# Substitutions in a minibinder against a CdiI immunity domain protein

The target was a CdiI immunity protein domain-containing protein from Micromonosporaceae. The binding site lay mostly on its helices and combined an aromatic patch with a stretch of polar and charged residues.

Target sequence: MTTPDFVERFRQASAAATGRRAYLPGEMLSRWEQVVDFVVEGYDDCLDEYFFDLGVRGSLDAVLRDPELQQYPELTWVREKLAEIDDRFRACLRDEPIPRLLDYPWWESHPPRYAGPQLAADYLTTYGVTVEIREN

Starting minibinder, 72 residues: MKKRRNLSKKERKIEQMISDIKNEFDWALWLVKQAYKKLQSGKMTEEEFEEYVEEATEMFLSFVEEAIEEVQ

Computed backbone of the complex, before any changes:
């Protein structure tokens, strides 16, 4: 398979998954990496904005499941880079999921170990979960 | 540590651009490494390798140019 063919198919899958625009592989990973960076620093916005920002990880999940992409060895690079970013995110999450969110993907069901004041307050109000307030 | 929360709108776009360029560069580098493995194993000629690297480089540089224009 040629690399230009993979890139075009990746773009098509990402446009379908997001419902908005096509992404290049590195570009899409960058969007998830930026969200993870905010969480590492202590994410400080409301819960709705947090879950909206996590949406890019759901879009990446959908792209990686796209049947047309499974034939391309280039997808291995995307999987490996995503795993690296995911590891950074998992390190910021508590081990136990919130019971009401068990049907959600792991990146949504586990509260962060710490957050900025707004997100921490929303976790307490919405789920009764105490999140340490820390801004790095 | 608190750099992102104090950034202007333009500064945030520039940080996004830098992140995008970094990840697209890692992609281009990975492509070159895969092509080099094929060269070493005899599955690609030197001419094919050079053409492939030129194409990967051009794709990356084209992306950088577009990314810079987007920030303007």

The binder began with an N-terminal loop, followed by two helices, of which helix 1 supplied most of the starting interface. Each step applied one or more substitutions to the best design so far and was compared with it. All structures were computed, and every gain, loss or lack of change is likewise an estimate rather than a measurement. Target residues are identified as such; all others belong to the binder.

## Helix 1 and its flanking contacts

Step 1, L31D, gave a predicted gain. L31 in helix 1 had rested against target T3, and aspartate kept that contact while adding a hydrogen bond, which suggests that a polar partner suited this threonine. The binder also shifted, bringing W27 against target V7 and F63 against target E27 and breaking the salt bridge between D26 and target K81, so the benefit may not have been purely local. L31D was carried forward.

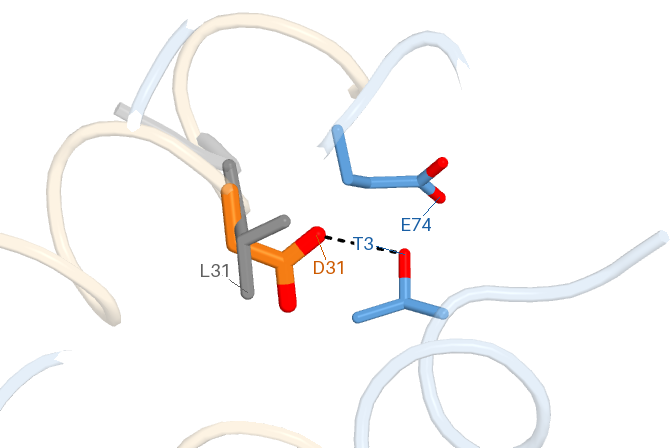
L31D with target T3 and E74, showing the old side chain in gray, the new one in orange and target residues in blue. The close-ups each come from a single predicted structure, whose polar contacts are dashed; the text follows the consensus of the predictions, so the two can differ.

In step 2, K22S+E24N, computed binding went down sharply. In helix 1, K22 had formed a salt bridge with target E33, while E24 had lain against target L24 and G26 and hydrogen-bonded to the backbone of target G26 and E27. The variant could not be placed reliably. The shorter, neutral asparagine may have served those backbone groups poorly, but removing the lysine could also have mattered. Neither substitution was kept.

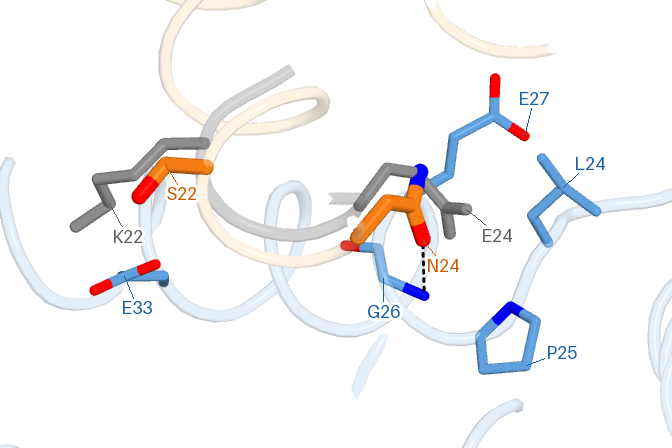
K22S+E24N with target L24, P25, G26, E27 and E33.

R5K+E15V, in step 3, was predicted to boost binding. R5 in the N-terminal loop had no stable partner at this stage, whereas lysine formed a salt bridge with target E135. In helix 1, E15 had only grazed target Q34, and valine made no lasting contact. Hydrogen bonds also appeared from K3 to the backbone of target N136 and from D20 to target Q34. Both the salt bridge and the removal of negative charge near an acidic target could have helped. The pair was retained.

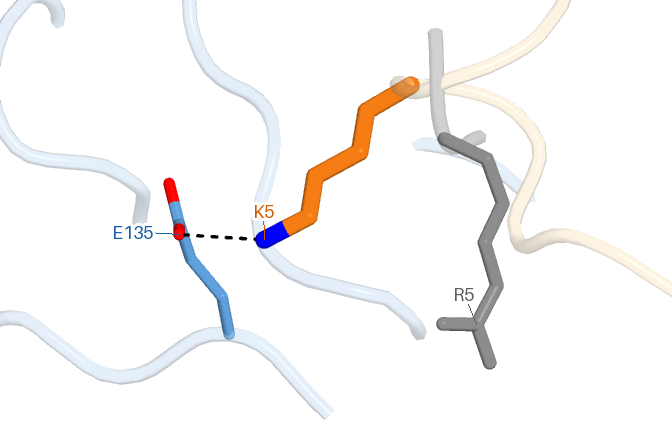
R5K with target E135.

Step 4 introduced W27F+E55W, and computed binding went up. W27 in helix 1 had sat among target T3, F6, V7, E74 and W77; phenylalanine preserved these contacts and also reached target P25. In helix 2, E55 had scarcely met target P4, while tryptophan lay against target T3 and P4. Y52 gained contact with target M1, although D31 came near the like-charged target E74 and D20 lost its bond to target Q34. A better-fitting ring, broader nonpolar coverage or both may explain the gain. Both substitutions were carried forward.

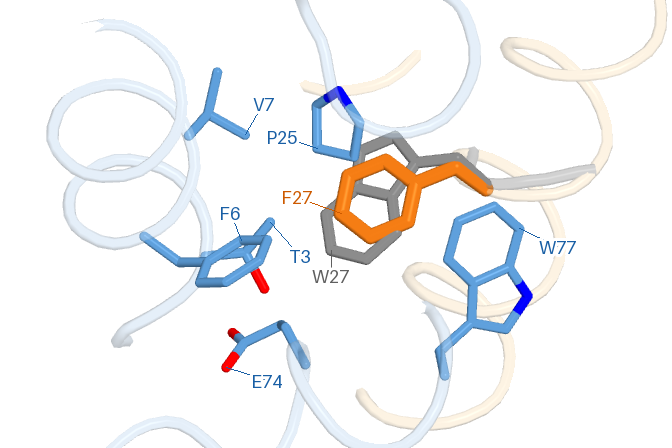
W27F among target T3, F6, V7, P25, E74 and W77.

## The middle of helix 1

D20Y, in step 5, produced a large predicted loss. Despite lying near target E27, D20 had hydrogen-bonded to target S30 and formed a salt bridge with target R31. Tyrosine pressed against target S30 and R31 and hydrogen-bonded to the arginine, but could not pair with its charge. The binder moved, and its loop lost contacts with target E41 and N136. This polar site appeared to favor a compact carboxylate, and D20 stayed.

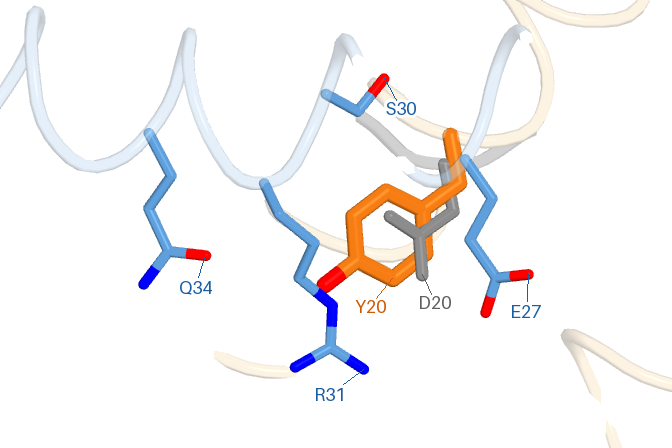
D20Y with target E27, S30, R31 and Q34.

Step 6, F27L, was far inferior by the score. Leucine still touched target P25 and W77 but no longer reached target T3, F6, V7 or E74, and the distant salt bridge from K5 to target E135 also disappeared. This lone substitution suggests that hydrophobicity was insufficient here and that the pocket needed the breadth of an aromatic ring. F27 was kept.

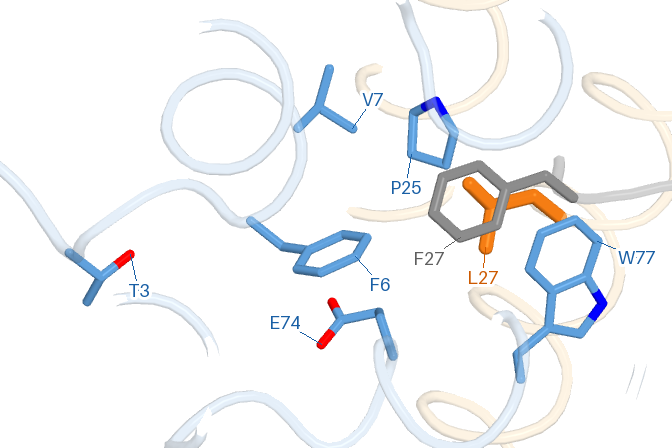
F27L among target T3, F6, V7, P25, E74 and W77.

With F27P+E48D in step 7, the design was expected to be a much weaker binder. No dependable arrangement of the complex emerged. E48 in helix 2 had made no consistent target contact, whereas F27 had filled the pocket by target F6 and W77. Proline removes the aromatic ring and tends to disrupt helices, making it the likelier cause, though it was not tested alone. The variant was discarded.

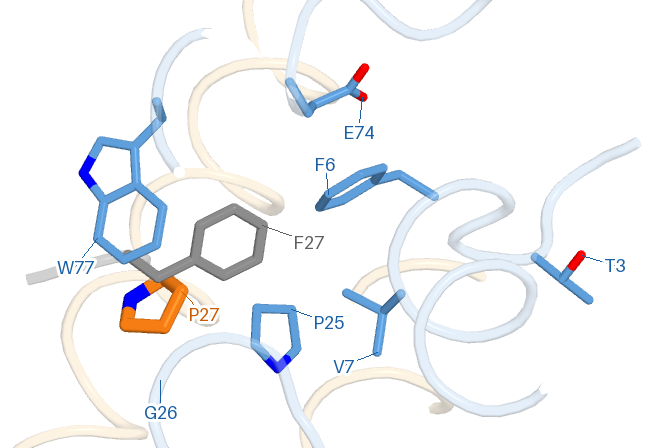
F27P with target T3, F6, V7, P25, G26, E74 and W77.

## The loops and the binding face of helix 1

Step 8, K3L+R4L, left computed binding about the same. L3 gave up the lysine's hydrogen bond to the backbone of target N136 but lay against target E41 and N136. L4 preserved the arginine's contact with target F38 and its backbone hydrogen bond to target E41, and added packing against target D37 and E41. R12 reached target F38, while K5 exchanged its salt bridge with target E135 for a backbone hydrogen bond to target E41. Added packing may have offset the lost polar interactions. The pair was not adopted.

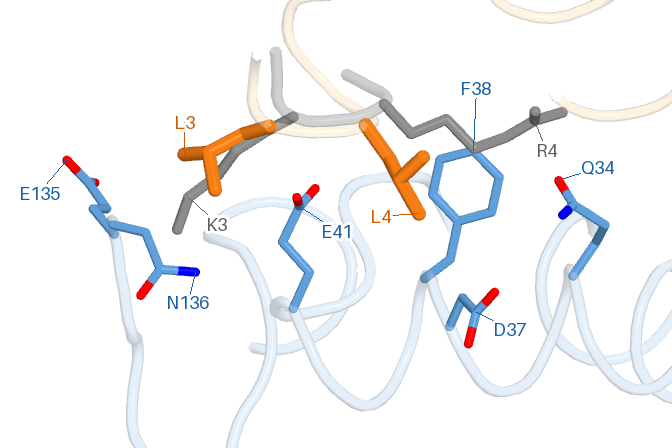
K3L+R4L with target Q34, D37, F38, E41, E135 and N136.

In step 9, S19E+F27W+M44I was predicted to diminish binding greatly. S19 had hydrogen-bonded to target S30 and touched target Q34, F27 had occupied the aromatic pocket, and M44, in the loop between the helices, had touched target M1. The variant's placement was too uncertain to assign contacts. Tryptophan had been accommodated at position 27 earlier, so crowding or charge repulsion from E19 is a plausible cause, but the effects were not separated. None of these substitutions was kept.

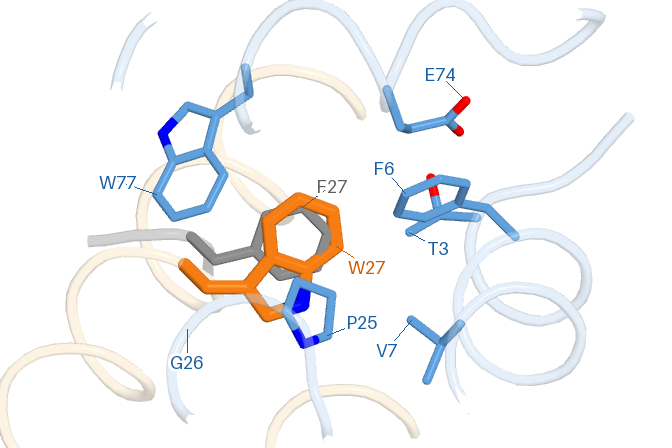
F27W with target T3, F6, V7, P25, G26, E74 and W77.

E24W+E48M, in step 10, brought a large predicted loss and was rejected. The model gave no trustworthy binding geometry. E48 had lacked a stable target partner, which points toward position 24, where a bulky indole could not accept the hydrogen bonds that glutamate had made with the backbone of target G26 and E27. This reading agrees with step 2, although E24 was not changed alone in either case.

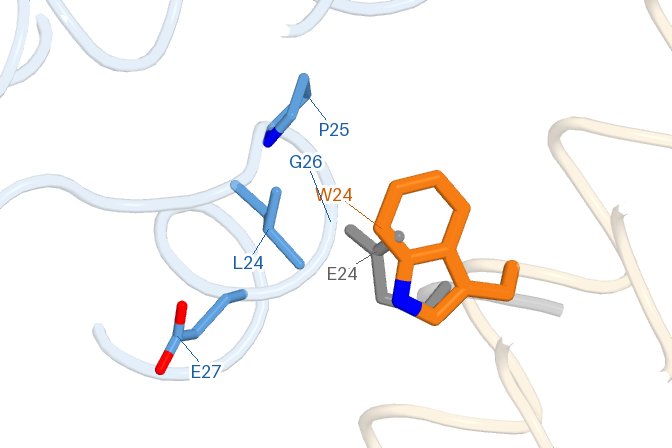
E24W with target L24, P25, G26 and E27.

Step 11 combined K3E+F27N, and computed binding went down steeply. The binder had no well-defined position on the target. K3 had contacted target N136, and glutamate reversed its charge near an acidic surface. Asparagine put a small polar group where F27 had met the largely nonpolar pocket. Given step 6, losing the ring could have sufficed, but K3E may have contributed. The best design so far was unchanged.

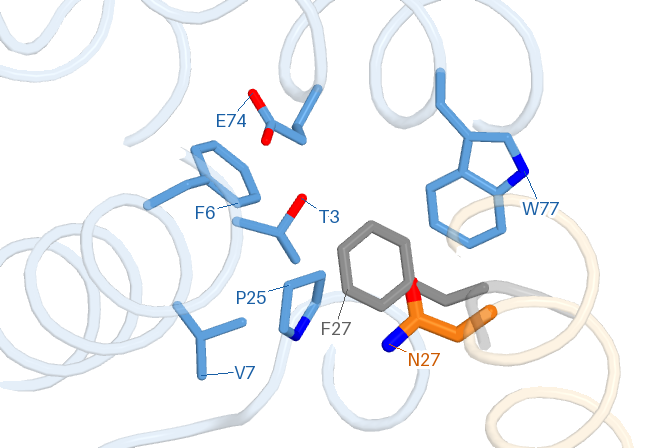
F27N, with the variant overlaid on the earlier design's pose, among target T3, F6, V7, P25, E74 and W77.

R4L+N23S+E66Q, in step 12, was superior by the score. N23 in helix 1 had touched target G26 and S30 and hydrogen-bonded to target E33; the smaller serine stayed against target G26 and bonded to its backbone instead. L4 again spread across target D37, F38 and E41, while K3 and K5 gained contacts with target E41 and R12 with target F38. Position 66 in helix 2 had no persistent contact before or after. The close fit of serine may have helped, as may L4 with K3 still present, but neither was isolated. All three substitutions were carried forward.

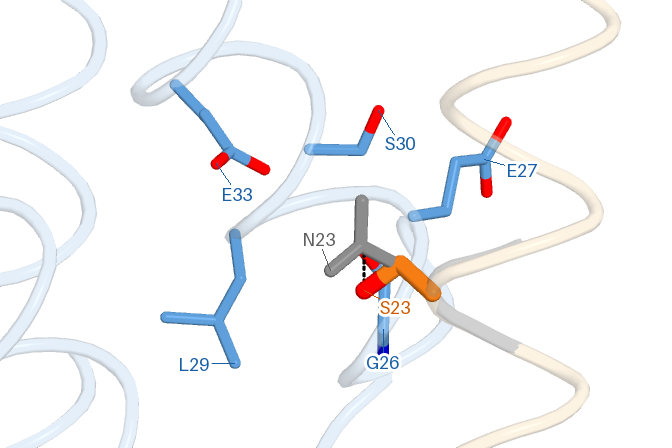
N23S with target G26, E27, L29, S30 and E33.

## The rim around target M1 and the polar stretch

Step 13, D26L+M44Y, gave a predicted loss. Position 26 in helix 1 only brushed target W77 with either side chain. M44 had rested on target M1, but tyrosine found no stable contact, and A35, K38 and Y52 also parted from that methionine. E70 meanwhile approached the like-charged target E27. Loosening at the rim, charge repulsion or removal of D26 could each have contributed. The pair was dropped.

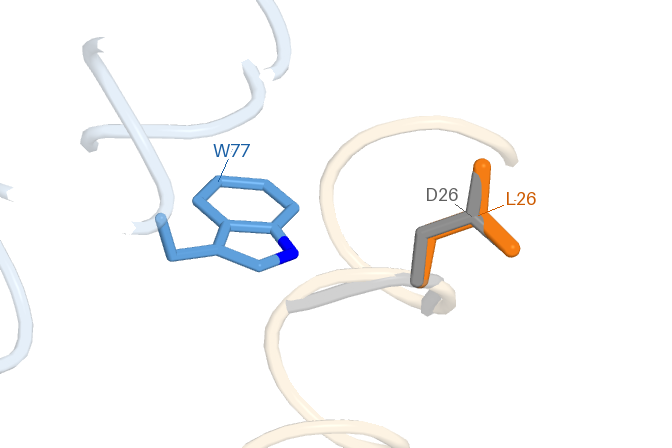
D26L with target W77.

E58N, in step 14, made no appreciable difference to computed binding. Neither side chain at this helix 2 position engaged the target consistently. A35, K38 and M44 nevertheless lost contact with target M1, suggesting that these contacts mattered little and did not by themselves explain step 13. The substitution was not retained.

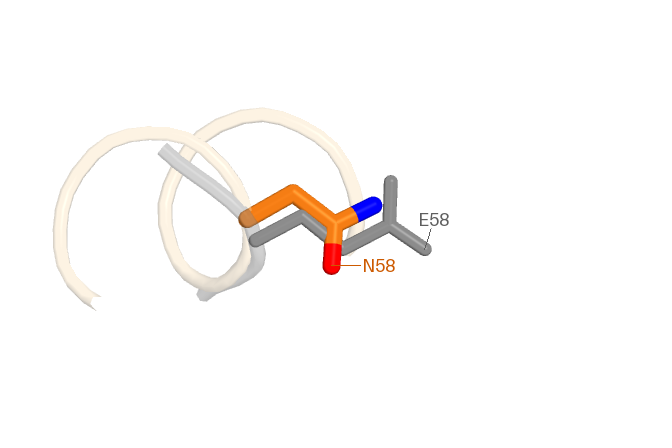
E58N, with no target residue near enough to be drawn.

After L4Y+Q16E+D20E in step 15, the design was expected to be a far weaker binder. Y4 kept its contact with target F38 and its backbone bond to target E41, but lost the leucine's packing against target D37 and E41. In helix 1, E16 gained a backbone hydrogen bond to target Q34 but lacked the glutamine's contact with target R31. E20 retained the salt bridge with target R31 and the backbone bond to target S30, yet lost the aspartate's other hydrogen bonds to target S30 and Q34. Side-chain length may therefore have mattered at position 20, although the accompanying substitutions prevent a firm assignment. The variant was set aside.

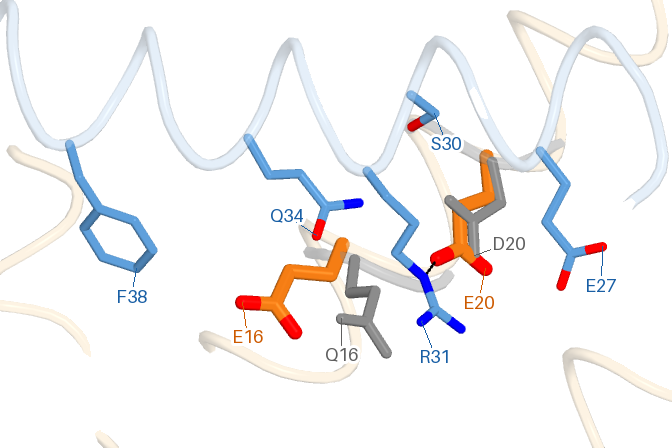
Q16E+D20E with target E27, S30, R31, Q34 and F38.

Step 16, A35G, was about level by the score. A35 in helix 1 had touched target M1, and glycine, lacking the methyl group, made no lasting contact. As in step 14, this part of the rim appeared dispensable. A35G was not adopted.

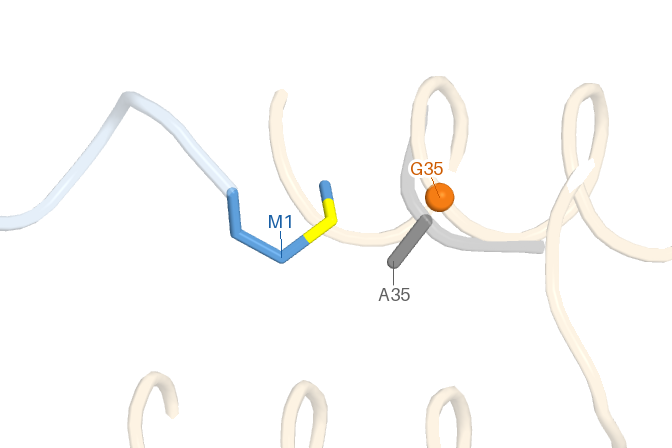
A35G with target M1.

## The whole interface

The best design overall came from step 12 and carried R4L+R5K+E15V+N23S+W27F+L31D+E55W+E66Q. Its computed binding was far above that of the starting design, and its interface was predicted with confidence.

Final sequence: MKKLKNLSKKERKIVQMISDIKSEFDFALWDVKQAYKKLQSGKMTEEEFEEYVEWATEMFLSFVEQAIEEVQ

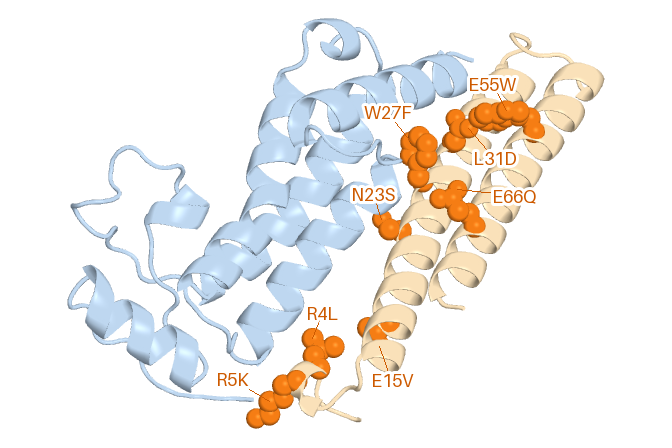
The final complex, with the target in pale blue, the binder in pale orange and side chains that differ from the start as orange spheres.

The predictions favored a helix presenting an aromatic anchor beside closely fitted polar groups. Phenylalanine at position 27 suited the pocket around target F6, V7, P25 and W77, with W30 alongside. Aspartate was favored at position 20, facing target S30 and R31, and at position 31, facing target T3. Support was less direct, because substitutions came together, for E24 against the backbone of target G26 and E27, small serines at positions 19 and 23, W55 over target T3 and P4, and a loop with L4 on target F38 between lysines reaching target N136 and E135.

The predictions disfavored a nonaromatic residue at position 27 and a bulky neutral one at position 20. With less certainty, they also argued against replacing E24, lengthening D20 or placing a larger acidic residue at position 19. Positions 35 and 58 tolerated the substitutions tried, but offered no predicted gain.